# Side-chain swaps in a nanobody against a YgiT-type zinc finger

The target sequence: MICDNCGKNRAFKRKMTHSYGKGKNLVLIENIPVIDCPDCGEQVLTSDTLKEIENIRKGGDKQLKQRFIPVAQFA

The starting nanobody: QVQLVESGGGLVQAGGSLRLSCAASGIIVEDYSMAWYRQDPGKQRALVARIRDDGITFYDDSVKGRFTISRDNAKNTVHLQMNSLKPEDTAVYYCNARNIFRAANYWGQGTQVTVSS

Structure prediction before any mutation:
Amino acid sequence: MICDNCGKNRAFKRKMTHSYGKGKNLVLIENIPVIDCPDCGEQVLTSDTLKEIENIRKGGDKQLKQRFIPVAQFA
Amino acid sequence: QVQLVESGGGLVQAGGSLRLSCAASGIIVEDYSMAWYRQDPGKQRALVARIRDDGITFYDDSVKGRFTISRDNAKNTVHLQMNSLKPEDTAVYYCNARNIFRAANYWGQGTQVTVSS
């Protein structure tokens, strides 16, 4: 697909993980679809993807999967 | 308050070198896609070089082999080493910090690079 930054037609979709929030409100969102340009390194989230992320962060209609992670704290 | 402050621009003869620096505050450069853009009069800003948070670098074809982007995480700075400068490299150079997951896009004020023949 065409990259909006450099104009070359080699951009592709990949999946990325990002965490939102802090502490007990931390939400990990996996498999976020990202448009990635291998030529200029530009990365883009579509408006639909941004809306989906916002819905997830607001608690939406879906039950979130739970995982346990180790937490370290400096004194 | 996020601030990006460029330095290192100036006047140089063709074939010379300059090193641009971008000092960041309010963000950690390691967490951002950091880039240098240039702006010619009457044109939109164009990407010159990028270093992503994963450390992968990208360059416009016109500068490959001459320019090197680097990141100093300890000093929270990004650099553009500009070698073998040409008159067509004359432009205002801007530091950019972007994180698409945070909807963050920050710009510096720019530094002038002028290359005389």

The target was a YgiT-type zinc finger domain-containing protein from Lentisphaerota, or possibly one domain of it. Every structure and binding effect here was computed rather than measured, and may be mistaken. Numbering runs sequentially along each chain, not by an antibody scheme.

One part of the target site was polar, with acidic Asp36 and Glu42 flanking the turn around Cys40. The other was largely hydrophobic, built from strand residues Met16, His18, Tyr20, Ile32 and Val34, plus Leu45. The nanobody's CDR2 loop faced the turn, while CDR3 reached from Glu42 across the hydrophobic patch. Each variant was made from, and compared with, the best design so far: the working design.

1. R102V replaced a CDR3 arginine that only grazed the target's His18. Judged against the working design, it made about no difference to predicted binding and was not kept. Valine just brushed target Tyr20, so probably neither side chain contributed much.

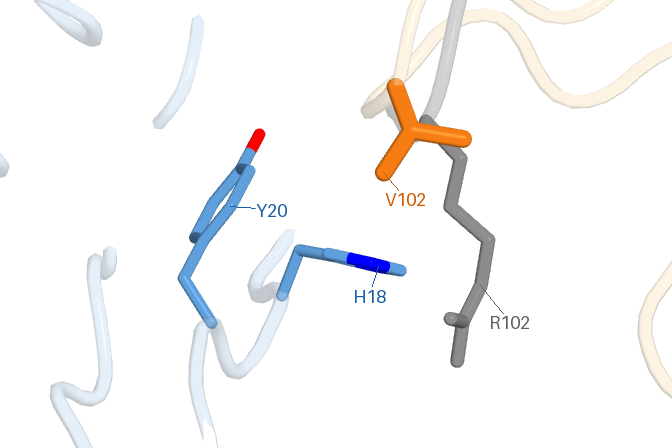
R102V, with the old side chain in gray, the new one in orange, and target His18 and Tyr20 in blue. Throughout, dashed lines are the polar contacts of just the one model drawn; the text goes by what most predictions agree on, which may be fewer bonds.

2. R50L and R52N replaced two CDR2 arginines. Arg50 had hydrogen-bonded to the target's Cys40 backbone and formed a salt bridge with Glu42, while Arg52 had paired with target Asp36, close to the like-charged Arg14. The variant was predicted to bind far less strongly and was dropped. It could not be placed reliably on the target, plausibly because neutral side chains left both acids without their partners.

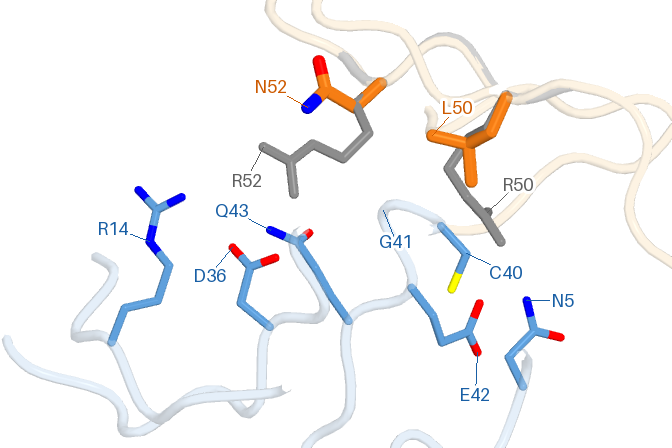
R50L and R52N overlaid on the earlier pose, near target Asp36, Cys40 and Glu42.

3. R50T and R98K changed the CDR2 and CDR3 arginines that shared the target's Glu42. Following these swaps, modelled binding was greatly reduced, and the pair was discarded. Lys98 kept its salt bridge, but Thr50 hardly reached target Cys40, suggesting that threonine was too short to do the arginine's job.

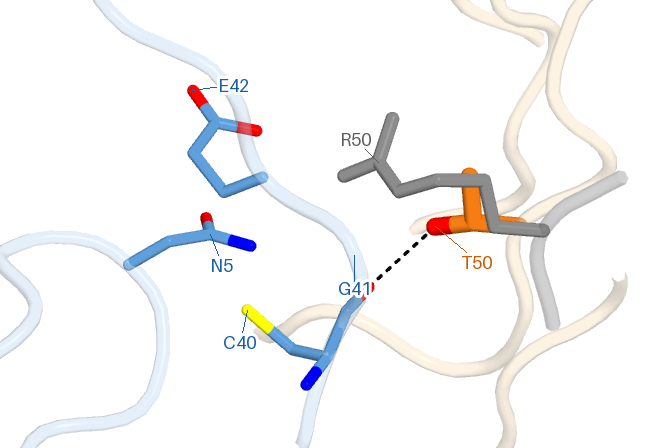
R50T beside target Cys40, Gly41 and Glu42.

4. R50F changed the same CDR2 arginine, and I100G replaced a CDR3 isoleucine lying against the target's Gln43, Val44 and Leu45. For this variant, predicted binding deteriorated sharply, so the working design stood. No dependable binding geometry emerged. Losing either the charge or the hydrophobic side chain could have been responsible.

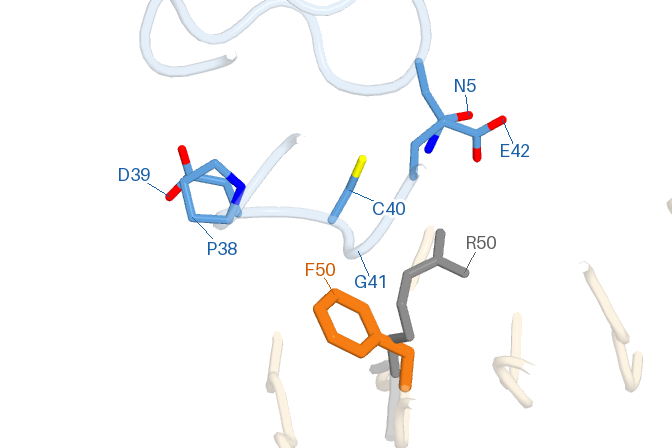
R50F by the target stretch from Pro38 to Glu42.

5. R50K and R52T altered the binder's partners for target Glu42 and Asp36. They left expected affinity much lower and were set aside. The variant's placement was uncertain, but a lysine's charge at position 50 was apparently not enough with Arg52 also gone.

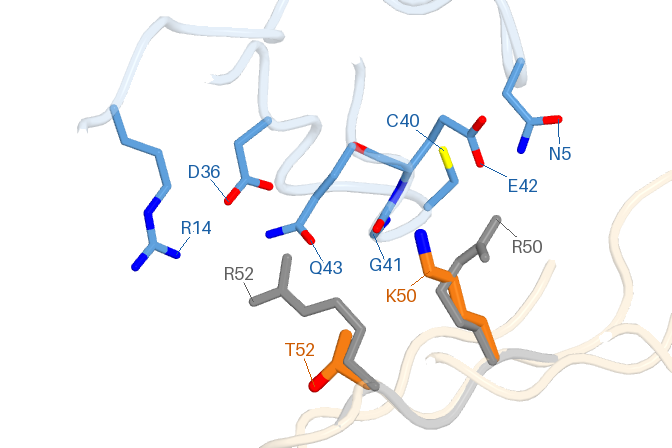
R50K and R52T overlaid on the earlier pose, with target Asp36, Cys40 and Glu42.

6. R98K, on its own, changed the CDR3 arginine paired with target Glu42. With this swap applied, binding was predicted to strengthen, and the variant became the working design. Lysine made the same salt bridge, so the contacts did not explain the gain. The result did point to R50T as the harmful swap in variant 3.

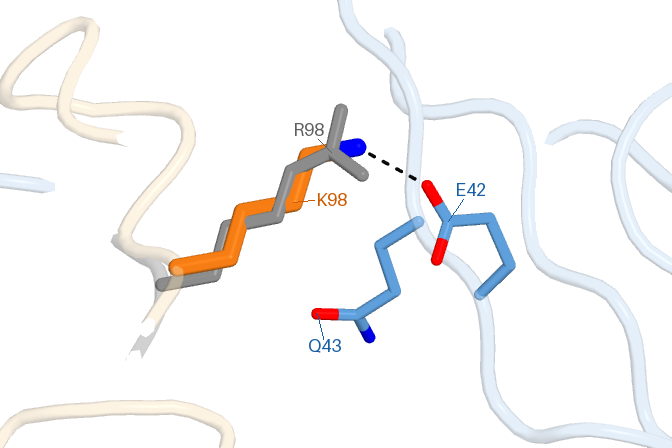
R98K next to target Glu42 and Gln43.

7. R52T replaced the partner of target Asp36, and F101S replaced a CDR3 ring nestled among the target's Met16, His18, Ile32, Val34 and Leu45. Against the working design, they greatly diminished predicted binding and were not kept. The model settled on no trustworthy arrangement. Small, polar serine would probably cover that patch poorly, though the missing arginine may also have mattered.

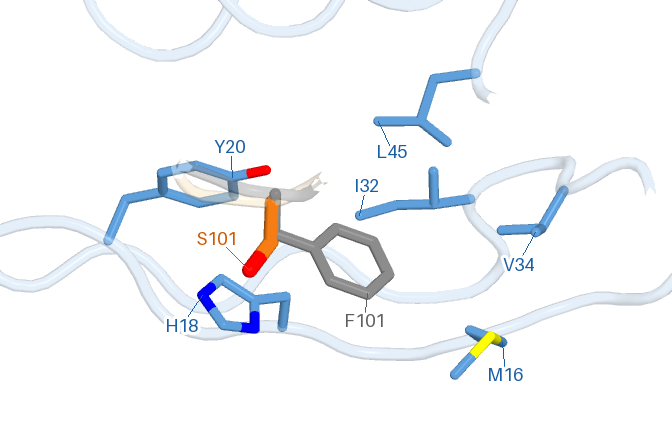
F101S overlaid on the earlier pose, among target Met16, His18, Ile32 and Val34.

8. K98G removed a side chain paired with target Glu42, while F101K replaced the ring on the hydrophobic patch. In the model, this variant bound far less strongly, and it was dropped. Its position on the target was unresolved. A lost salt bridge and a charge facing nonpolar residues were both plausible costs.

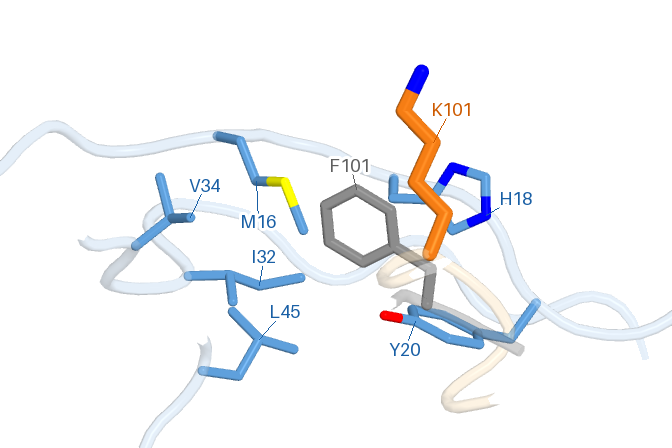
F101K with target Met16, Ile32, Val34 and Leu45.

9. R52K and F101R changed the binder residues touching target Asp36 and the hydrophobic patch, respectively. Computed binding fell steeply afterward, leaving the working design as it was. No reliable complex was found. Lysine has less reach than arginine, and arginine is costly to bury, so either swap might have hurt.

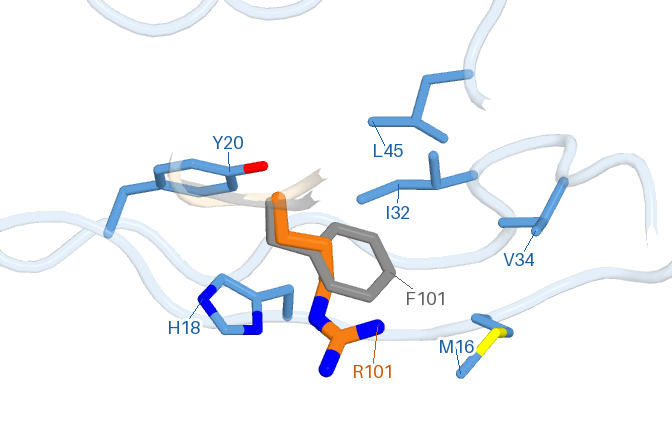
F101R overlaid on the earlier pose, near target Met16, His18 and Ile32.

10. R102Y and A104L changed two CDR3 residues that had no consistent contact with the target. Predicted binding improved, and both swaps were carried forward. Tyr102 rested against target Tyr20, while Leu104 found no lasting partner. The binder's Phe101 traded Val34 and Leu45 for packing against Tyr20, and its Ala103 met target Leu50. Aromatic packing around Tyr20 was a likely benefit, although Leu104 could have helped by shaping the loop.

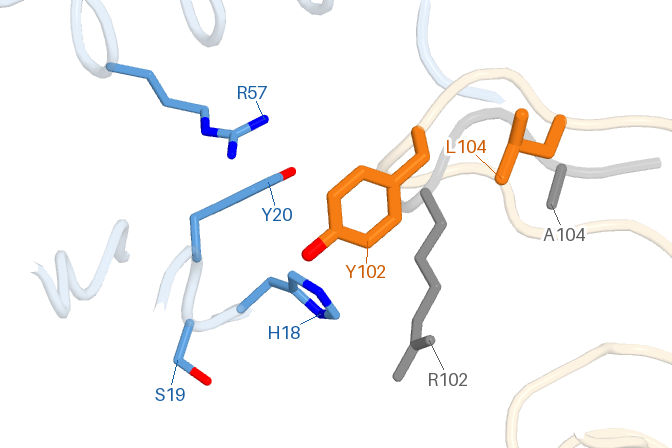
R102Y and A104L with target His18, Ser19, Tyr20 and Arg57.

11. F58L replaced a CDR2 ring covering the target's Pro38, Cys40 and Gly41, and Y102M replaced the ring against target Tyr20. The pair left modelled affinity far lower and was discarded. Leu58 touched target Asp39, Cys40 and Gly41, and Met102 still reached Tyr20. Since contact persisted, the cause was unclear, though flat rings may have fitted these surfaces better.

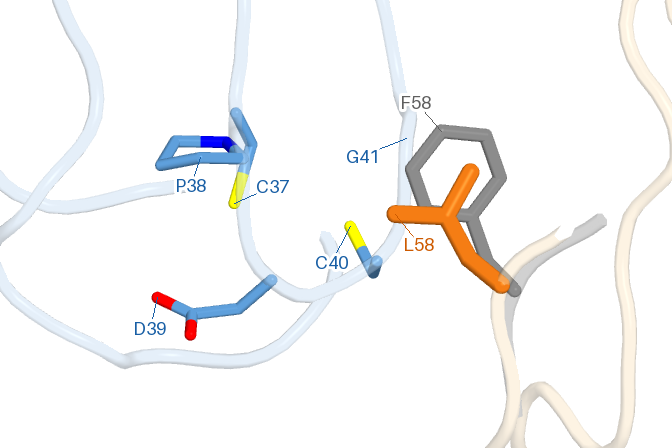
F58L at the target turn from Cys37 to Gly41.

12. R52S changed the arginine contacting target Asp36 and Gln43, and I100L changed the isoleucine on target Gln43 and Leu45. With both applied, binding was expected to weaken greatly, so neither was kept. Ser52 made no sustained contact, whereas Leu100 added target Val34 and Val44. The extra packing apparently could not make up for the arginine, though leucine was never tested alone.

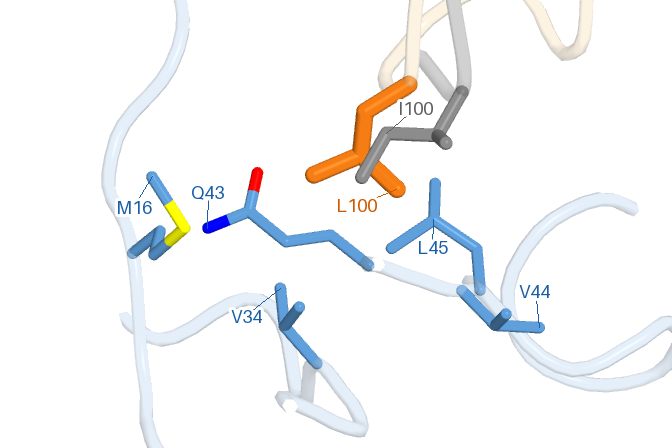
I100L among target Val34, Gln43, Val44 and Leu45.

13. R50W and F58M replaced two CDR2 residues that both lay against the target's Cys40 and Gly41. Relative to the working design, predicted binding was much diminished, and the variant was dropped. The nanobody shifted, putting Trp50 against target residues including Asp36, Pro38 and Gln43, and Met58 against Phe12 and Pro38. Position 50 lost its bridge to Glu42, while the framework's Tyr37 and Asp61 lost polar links to target Asn5 and Lys8. The new packing was probably a poor exchange for those bonds.

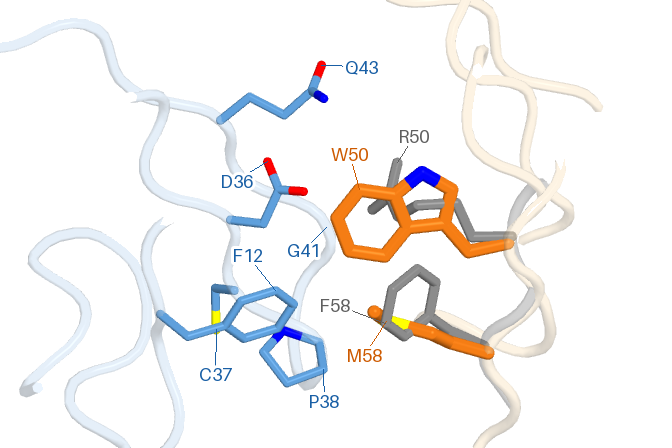
R50W and F58M near target Phe12, Asp36 and Pro38, with the old binder overlaid on the new pose.

14. F101Y added a hydroxyl to the ring touching target Met16, His18, Tyr20 and Ile32, while Y102L replaced its neighbour on Tyr20. The variant was computed to bind far less strongly and was set aside. Tyr101 lost Met16 but kept its other contacts, and Leu102 still touched Tyr20. An awkwardly buried hydroxyl or the missing ring at 102 might have contributed, but the contacts changed little for so large a drop.

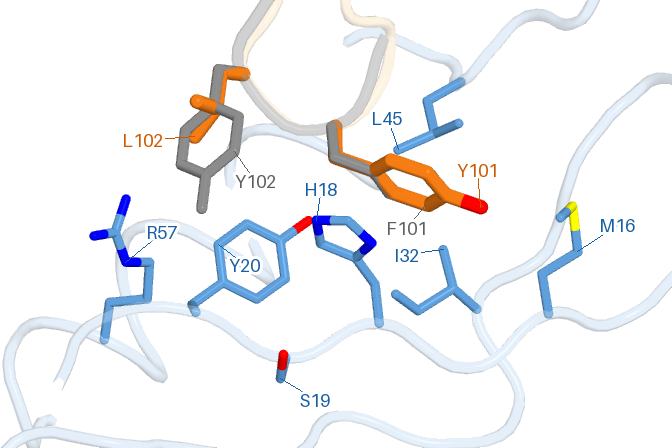
F101Y and Y102L with target Met16, His18, Tyr20 and Ile32.

15. F58V and Y102S put smaller residues in place of the rings on the target's Cys40 turn and Tyr20. Following these swaps, predicted binding was heavily reduced, and the working design stayed. Val58 kept target Cys40 and Gly41 but lost Pro38, and Ser102 had no stable contact. Less buried surface was the likely reason.

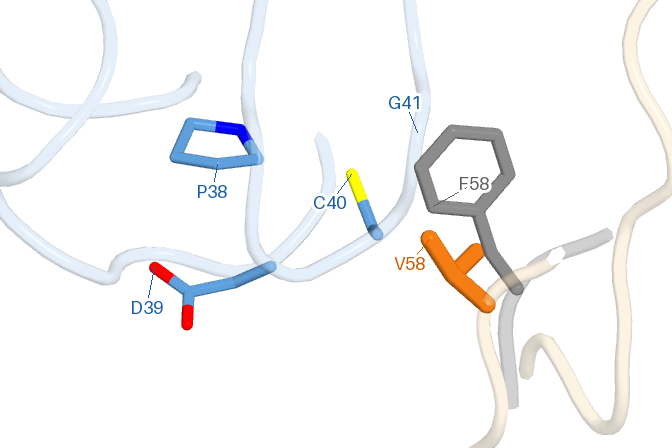
F58V beside target Pro38, Cys40 and Gly41.

16. I100F and F101W enlarged adjacent CDR3 residues, the first on target Gln43 and Leu45, the second on Met16, His18, Tyr20 and Ile32. For this variant, modelled binding improved, and both swaps were kept. Phe100 added target Met16 and Val34. Trp101 also reached Val34, gained a hydrogen bond to His18 and retained the backbone hydrogen bond to Tyr20. Together, the larger side chains probably filled the patch more completely.

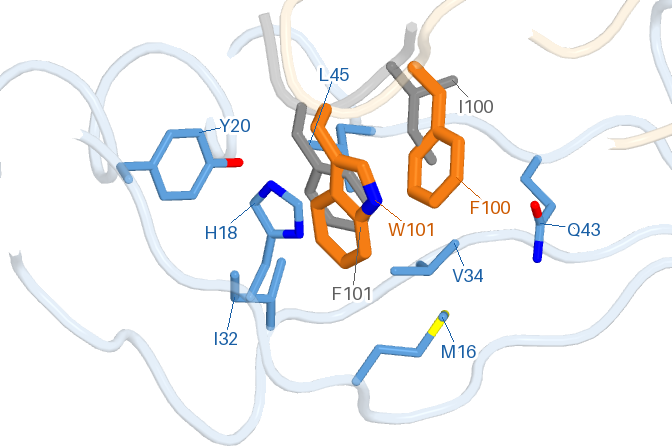
I100F and F101W among target Met16, His18, Tyr20, Val34 and Leu45.

The best design overall was variant 16, carrying R98K, I100F, F101W, R102Y and A104L. It was predicted to bind far better than the starting nanobody, through a confidently modelled interface.

Its sequence: QVQLVESGGGLVQAGGSLRLSCAASGIIVEDYSMAWYRQDPGKQRALVARIRDDGITFYDDSVKGRFTISRDNAKNTVHLQMNSLKPEDTAVYYCNAKNFWYALNYWGQGTQVTVSS

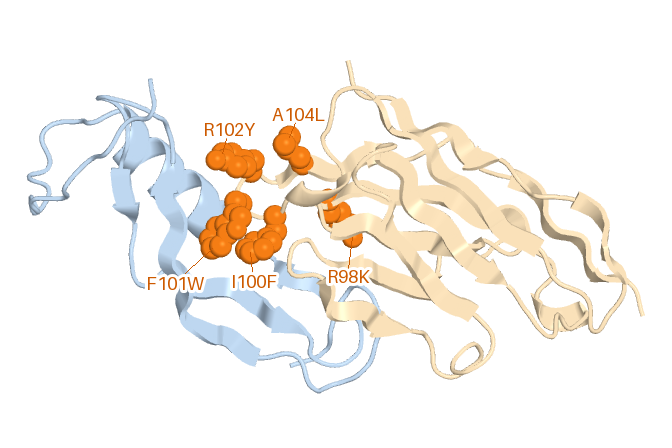
The whole final complex, with the target in pale blue, the binder in pale orange and side chains that differ from the start as orange spheres.

On the target's polar side, the predictions favored a binder with Arg50 reaching the Cys40 backbone and Glu42, Lys98 sharing that acid, and Phe58 covering the turn. They also favored keeping Arg52, although it was never changed alone and ended up touching target Gln43 without its Asp36 bridge. The framework's Tyr37, Leu47 and Asp61 added contacts to target Asn5, Cys40 and Lys8.

On the hydrophobic side, the predictions favored an aromatic run in CDR3: Phe100 and Trp101 over the target's Met16 and Val34, with Tyr102 against Tyr20. They disfavored variants that replaced the CDR2 arginines, put small polar or charged residues at 101, or gave up the rings at 58 and 102. Those warnings came from paired swaps, so they are firmer for the combinations than for any single residue.